# Designing a minibinder against a tail assembly chaperone

The target is the tail assembly chaperone E/41/14-like protein from Pseudonocardiaceae, possibly a single domain of it.

Target sequence: MAKTYKFTQYISQAKVEPFPLELDDGQVLQIPAPDGDTVLEIEESRSSRRTLALLCGEHYERVRELVGSAPASVLNALVTDMVDHFGLSPVPPGGSSASLR

Starting binder: QYNFLFLQAQFNSYLKYYFPPGLSREQKERLFERAARDFLRQLRRRLRERGDEIDEEAEELMDELYEQARRYFEERYMNQ

Here is the predicted structure of the unmutated complex.
């Protein structure tokens, strides 16, 4: 009768696909999704450097070098795509069917 | 104290759910205002749940998030 939410259901449904980032030399980095503790640490951080480090994990130094020599808008666009890919933003009720009302 | 980079990335990602192809400029503008209002209302609620007072710093954060989201919206959705 009462609905029970099973934690193992969330694990089995979790999206775990890495973020594939092709670099300027054609190499493709496979950046794994952050775990829950990492996301909490990102939310507590006030540092853009720390946020990038937490998102990129072991790939941080390679990514930092590239974004550090690029216009600042590149960092914003990259992090936007990572957040979108990993599903780290709220989703509006009803998805993309938002009314024009 | 706020993670501006992460919050603006979340806001920009949130906007993707509002803009199917084929919308008029007026429809896009109306949907942007709705999306921005909804996102910022959720953020305000989360700050209050953390025990944060909605002070001058928090209001400045929300204003800056709105302005960056408007620039992103105009670059990505209005100029297509």
């Amino acid at each position: 009768m009462a609905k029970t939410y099973k934690f193992t259901q969330y694990i089995s449904q979790a999206k775990v696909e890495p973020f594939p980032l092709e670099l300027d030399d054609g190499q493709v980095l496979q950046i794994p999704a952050p775990d829950g503790d990492t996301v909490l640490e990102i939310e507590e951080s006030r540092s853009s450097r720390r946020t990038l480090a937490l998102l990129c994990g072991e790939h941080y130094e390679r990514v930092r070098e590239l974004v550090g020599s690029a216009p600042a808008s590149v960092l914003n666009a990259l992090v936007t795509d990572m957040v979108d890919h990993f599903g780290l933003s709220p989703v509006p009720p009803g998805g993309s069917s938002a009314s024009l009302r | 104290q706020y993670n501006f980079l992460f919050l603006q990335a979340q806001f920009n990602s949130y906007l993707k759910y509002y803009f199917p192809p084929g919308l008029s400029r007026e429809q896009k503008e109306r949907l942007f205002e709705r999306a921005a209002r909804d996102f910022l209302r959720q953020l305000r609620r989360r700050l209050r749940e953390r025990g944060d007072e909605i002070d001058e710093e928090a209001e400045e954060l929300m204003d800056e998030l709105y302005e960056q989201a408007r620039r992103y919206f105009e670059e990505r959705y209005m100029n297509q």

All structures and effects on binding here come from computation, not experiment.

## Round 1

Problem: With binder mutations Leu5 to Phe, Ala9 to Ser and Leu31 to Tyr, is binding tightened or loosened?

Solution: Seemingly neither, as modelled, so the starting design remains the parent. Phe5 keeps leucine's contacts with target Ser48, Thr51, Leu75 and Val79, and Tyr31 still meets target Leu100. The more polar Ser9 retains target Val79 but loses Thr80 and Val83.

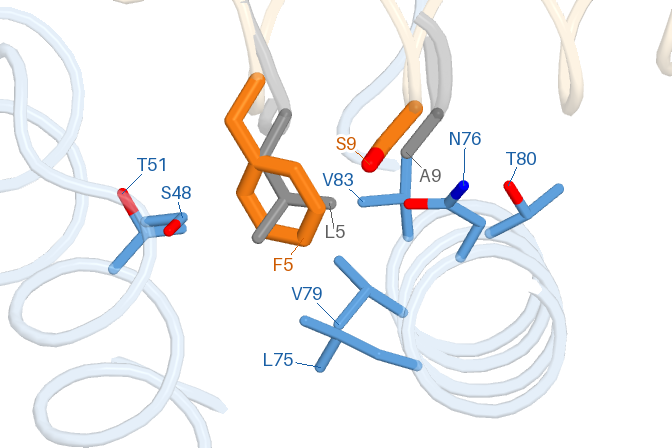
Leu5 to Phe and Ala9 to Ser near target Leu75, Val79 and Val83, with old side chains gray, new ones orange and target residues blue. Each close-up shows one of several predicted models, with close polar atoms joined by dashes; some don't hold up in repeat predictions, and the text doesn't count them.

## Round 2

Problem: Characterise the effect of Gln1 to Val, Gln8 to Met and Ala9 to Gln on binding.

Solution: Very unfavourable: predicted binding suffers, and no reliable complex emerges. In the parent, Gln8 hydrogen-bonds to target Asn76, while Ala9 nestles against target Val79, Thr80 and Val83. Glutamine may be too large for that spot, though its effect is not isolated.

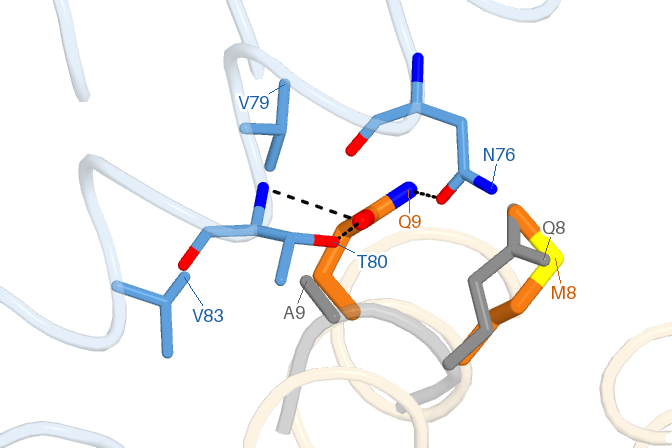
Ala9 to Gln and Gln8 to Met, with target Asn76, Val79, Thr80 and Val83.

## Round 3

Problem: Can you tell whether Phe6 to Asp, Gln10 to Ile and Tyr17 to Arg damage the interface?

Solution: Yes, predicted binding suffers badly, leaving the binder's placement uncertain. The parent's Phe6 lies against target Ile42, Glu43, Val83 and Leu88, a greasy, partly acidic patch that probably rejects aspartate. Isoleucine cannot make Gln10's side-chain hydrogen bond to the target's Leu88 backbone, and arginine removes the ring covering target Val91 and Pro92.

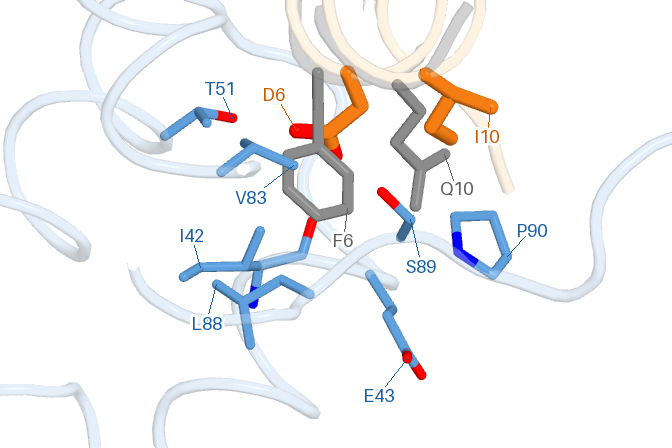
Phe6 to Asp and Gln10 to Ile, with target Ile42, Val83, Leu88 and Ser89.

## Round 4

Problem: Do Asn12 to Asp, Tyr18 to Ile and Leu31 to Ala tighten or loosen binding?

Solution: Neither, by the look of the prediction. Asp12 touches target Thr80 without the former hydrogen bond, while Ile18 and Ala31 let go of target Pro92 and Leu100. Those contacts may be dispensable, or offset by new ones, including a salt bridge from binder Lys16 to target Asp81.

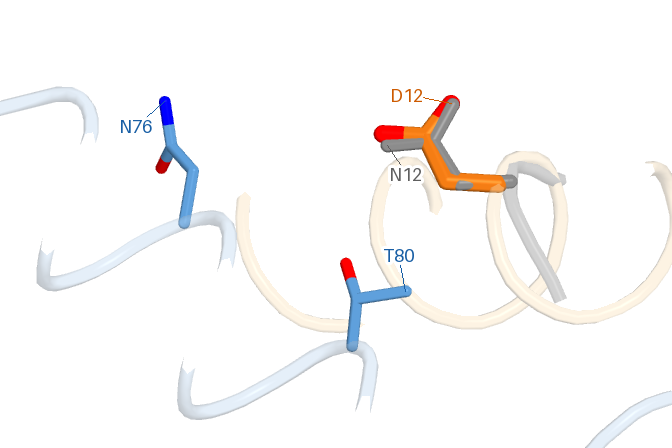
Asn12 to Asp, with target Asn76 and Thr80.

## Round 5

Problem: Characterise the effect of Asn3 to Val, Lys16 to His and Tyr18 to Leu.

Solution: Strongly unfavourable: the model finds no convincing way to bind. Valine cannot reproduce Asn3's hydrogen bonds to target Thr51 and the backbone of Ile42 and Ser45. Mostly neutral histidine is a poor substitute in Lys16's salt bridge to target Asp84, and Tyr18's ring against target Pro92 goes too. Any of these could contribute.

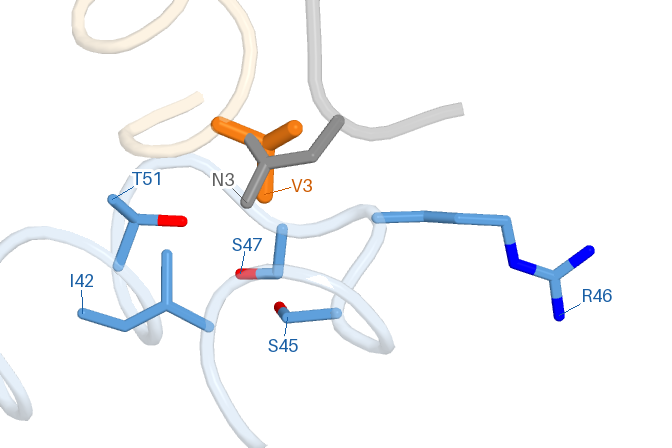
Asn3 to Val, overlaid on the parent's pose, with target Ile42, Ser45 and Thr51.

## Round 6

Problem: Would you say Leu23 to Gln damages the interface?

Solution: No, it is predicted to benefit binding, and this becomes the parent. Neither residue at this loop position steadily touches the target. Elsewhere, binder Gln1 gains a backbone hydrogen bond to target Arg46 and binder Tyr17 reaches target Ser96, while binder Leu31 leaves target Leu100. The contacts offer no direct explanation.

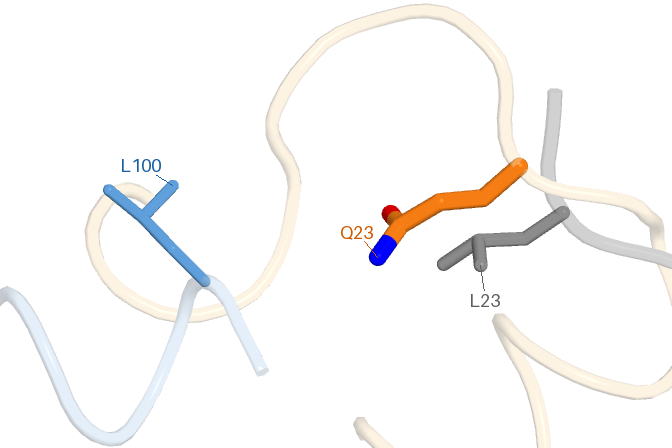
Leu23 to Gln, with target Leu100.

## Round 7

Problem: With Ser13 to Arg, Tyr14 to Phe and Tyr17 to Arg, is binding tightened or loosened?

Solution: Greatly loosened, the prediction suggests, with no dependable bound arrangement. The parent's Ser13 hydrogen-bonds to target Asp84, and its two tyrosines lie along the target loop around Pro92. Two long, charged arginines may fit this surface poorly.

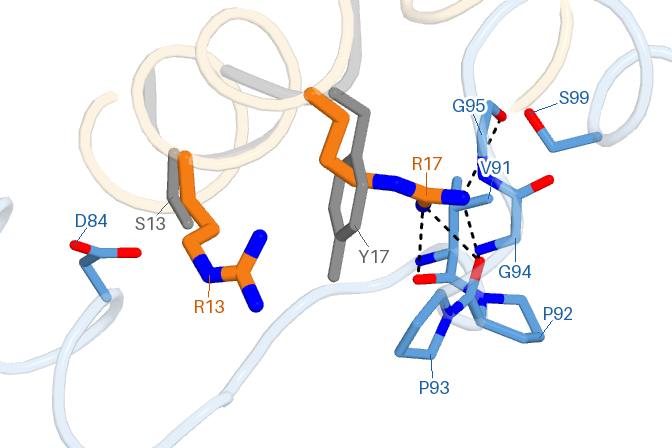
Ser13 to Arg and Tyr17 to Arg, with target Asp84, Val91 and Pro92.

## Round 8

Problem: Characterise the effect of Ser13 to Arg alone.

Solution: Unfavourable: computed binding falls sharply. Arg13 trades serine's hydrogen bond for a salt bridge with target Asp84, but binder Lys16 stops packing against that aspartate, and binder Tyr17 loses target Ser96. Arginine's bulk probably disturbs its neighbours more than the charge pairing can repay.

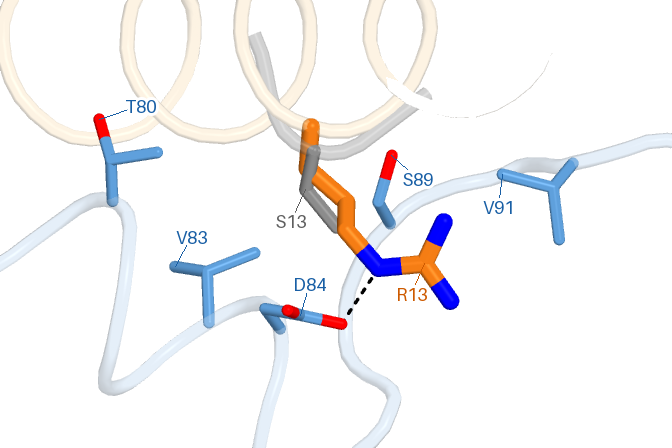
Ser13 to Arg, with target Val83, Asp84 and Ser89.

## Round 9

Problem: Can you tell whether Gln8 to Ser, Ser13 to Trp and Tyr14 to Val harm the interface?

Solution: Yes, binding is expected to suffer severely, and no trustworthy pose appears. Tryptophan, like arginine, may crowd the space beside target Asp84. Serine may fall short of Gln8's partner, target Asn76, and valine offers less surface than Tyr14 to target Pro90, Val91 and Pro92.

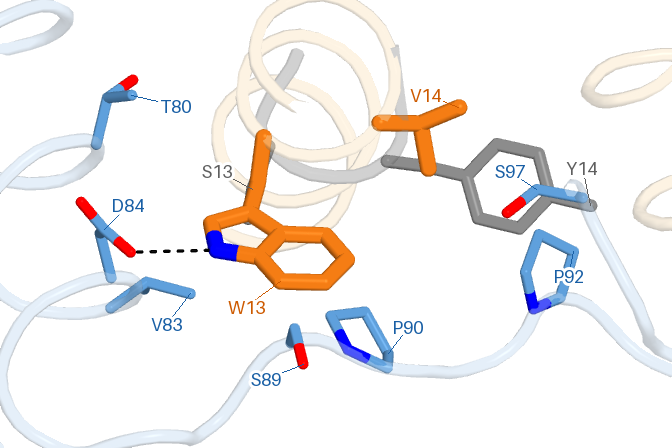
Ser13 to Trp and Tyr14 to Val, with target Asp84, Pro90 and Pro92.

## Round 10

Problem: Do Arg34 to Lys, Phe39 to Leu and Gln42 to Arg tighten or loosen binding?

Solution: They loosen it considerably, as modelled. On the binder's second helix, Phe39 rests against target Pro90, which Leu39 only grazes. The other two positions make little contact before or after. Losing the ring may matter most, and binder Gln10 also drops its backbone hydrogen bond to target Ser89.

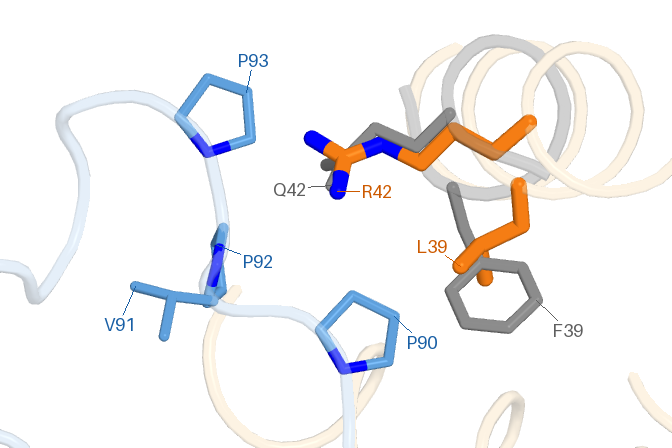
Gln42 to Arg and Phe39 to Leu, with target Pro90 through Pro93.

## Round 11

Problem: Characterise the effect of Tyr2 to Phe, Phe39 to Val and Tyr72 to Asp.

Solution: Highly unfavourable: the prediction yields no credible complex. The parent's Tyr2 and Tyr72 merely brush target Arg46 and Thr80, so suspicion again falls on removing Phe39 from target Pro90. Aspartate might also destabilise the binder's third helix.

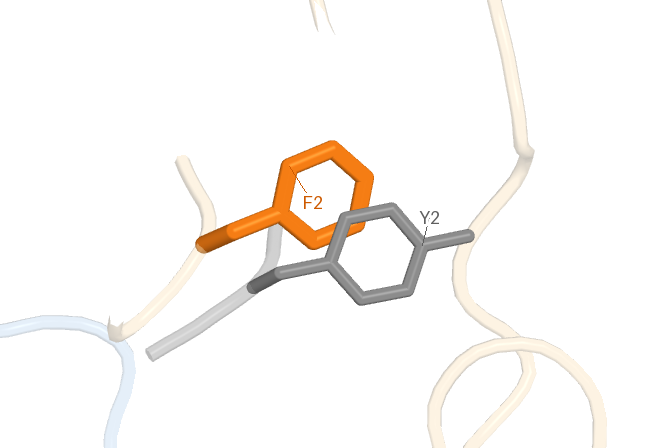
Tyr2 to Phe, with no target residue near enough to draw.

## Round 12

Problem: Would you expect Gln8 to His, Gln10 to Phe and Lys16 to Val to damage the interface?

Solution: Yes, modelled binding suffers heavily, and the pose is unresolved. The parent's three side chains make polar links to the target's Asn76, Leu88 backbone and Asp84, respectively. Phenylalanine and valine cannot supply the last two, a plausible cause.

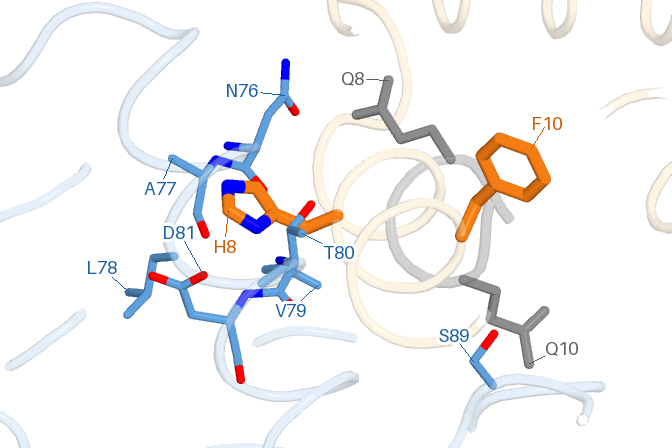
Gln10 to Phe and Gln8 to His, overlaid on the parent's pose, with target Asn76, Thr80 and Ser89.

## Round 13

Problem: With Ser13 to Val, Tyr14 to Phe and Asp52 to Tyr, is binding tightened or loosened?

Solution: Tightened, by the look of the model, and all three mutations carry forward. Val13 gives up serine's hydrogen bond but fits against target Thr80, Val83, Asp84 and Ser89, suggesting that a compact hydrophobic group suits this site. Phe14 preserves the contacts with target Pro90 through Pro92, and Tyr52 makes no lasting contact. Individual credit remains uncertain.

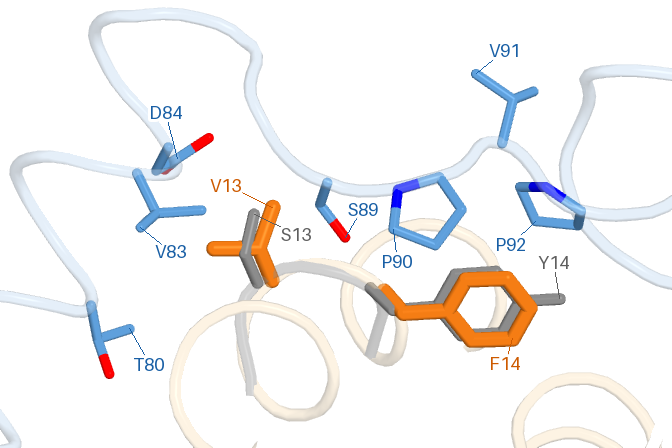
Tyr14 to Phe and Ser13 to Val, with target Val83, Asp84, Pro90 and Pro92.

## Round 14

Problem: Characterise the effect of Gln1 to Gly.

Solution: Neutral: predicted binding is essentially unaltered, and the parent stays. Glycine gives up most of Gln1's contact with target Arg46, so this terminal side chain probably contributes little.

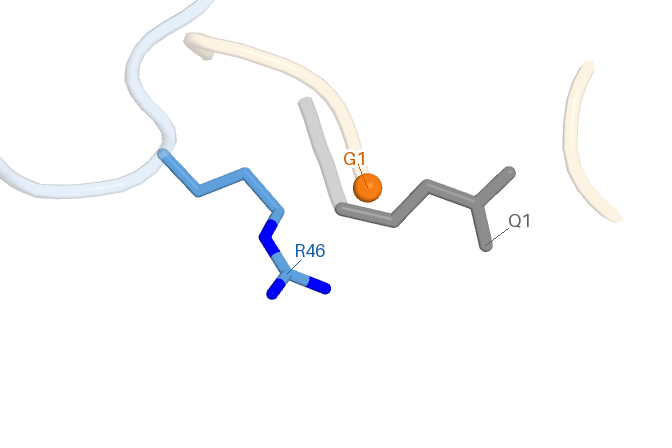
Gln1 to Gly, with target Arg46.

## Round 15

Problem: Can you tell whether Tyr17 to Asn, Arg34 to Glu and Arg50 to Leu damage the interface?

Solution: Yes, computed binding is far worse. Asn17 still touches target Pro92, and Glu34 removes a like-charge encounter with target Arg101 without forming a steady contact. Leu50 loses the salt bridge to target Glu43, which binder Phe6 also stops touching. These losses may outweigh any relief from repulsion.

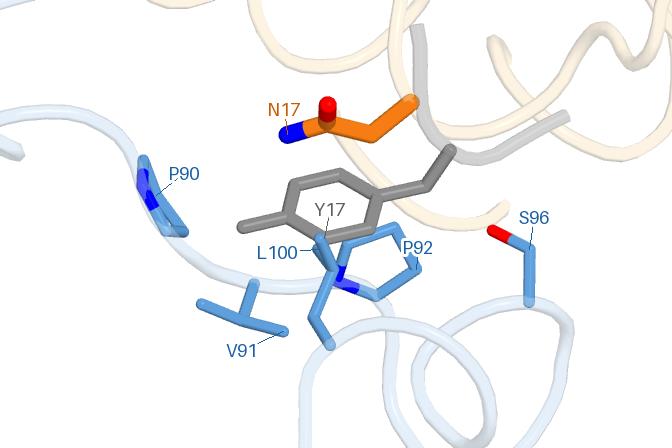
Tyr17 to Asn, with target Pro90, Val91 and Pro92.

## Round 16

Problem: Do Asn12 to Phe, Gln27 to Glu and Gln42 to Trp tighten or loosen binding?

Solution: They are predicted to tighten it, and all are kept. Phe12 lies against target Thr80 without asparagine's hydrogen bond, Trp42 exchanges a hydrogen bond to the target's Val91 backbone for packing against Pro90, and Glu27 has no steady partner. Binder Arg46 gains a salt bridge to target Glu43. The rings and this charge pair may both help.

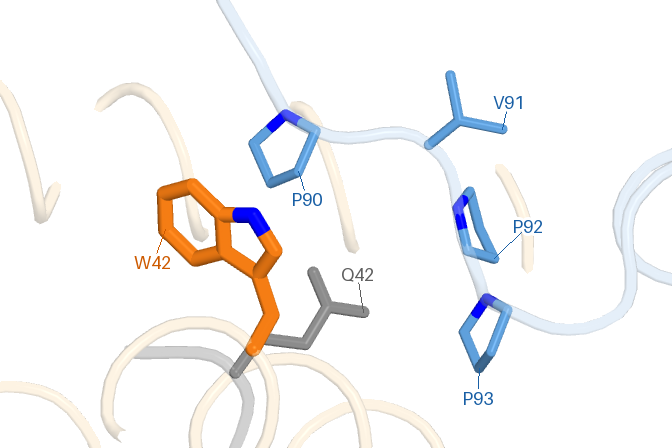
Gln42 to Trp, with target Pro90 through Pro93.

## What the target wants

The best design combines the mutations of rounds 6, 13 and 16, and is predicted to bind far better than the start.

Final binder: QYNFLFLQAQFFVFLKYYFPPGQSREEKERLFERAARDFLRWLRRRLRERGYEIDEEAEELMDELYEQARRYFEERYMNQ

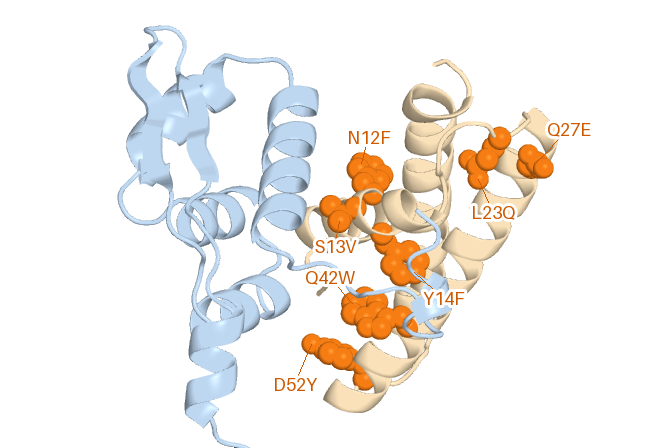
The final complex, with the target pale blue, the binder pale orange and side chains that differ from the start as orange spheres.

The predictions favour a hydrophobic face on the binder's first helix, with Leu5 against target Leu75 and Val79, and Phe6 against target Ile42, Val83 and Leu88. Binder positions 9 and 13 appear to need compact side chains, such as alanine and valine. Aromatic rings at binder positions 14, 39 and 42 seem to suit the target's proline-rich loop.

Around this core, the favoured designs retain hydrogen bonds from binder Asn3 and Gln10 to the target backbone. The best also pairs binder Lys16 with target Asp84, and binder Arg46 and Arg50 with target Glu43.

The clearest thing to avoid is arginine at binder position 13. Less certainly, because the mutations come in groups, the predictions discourage charge at binder position 6, bulk at 9, losing the ring at 39, and removing those polar anchors.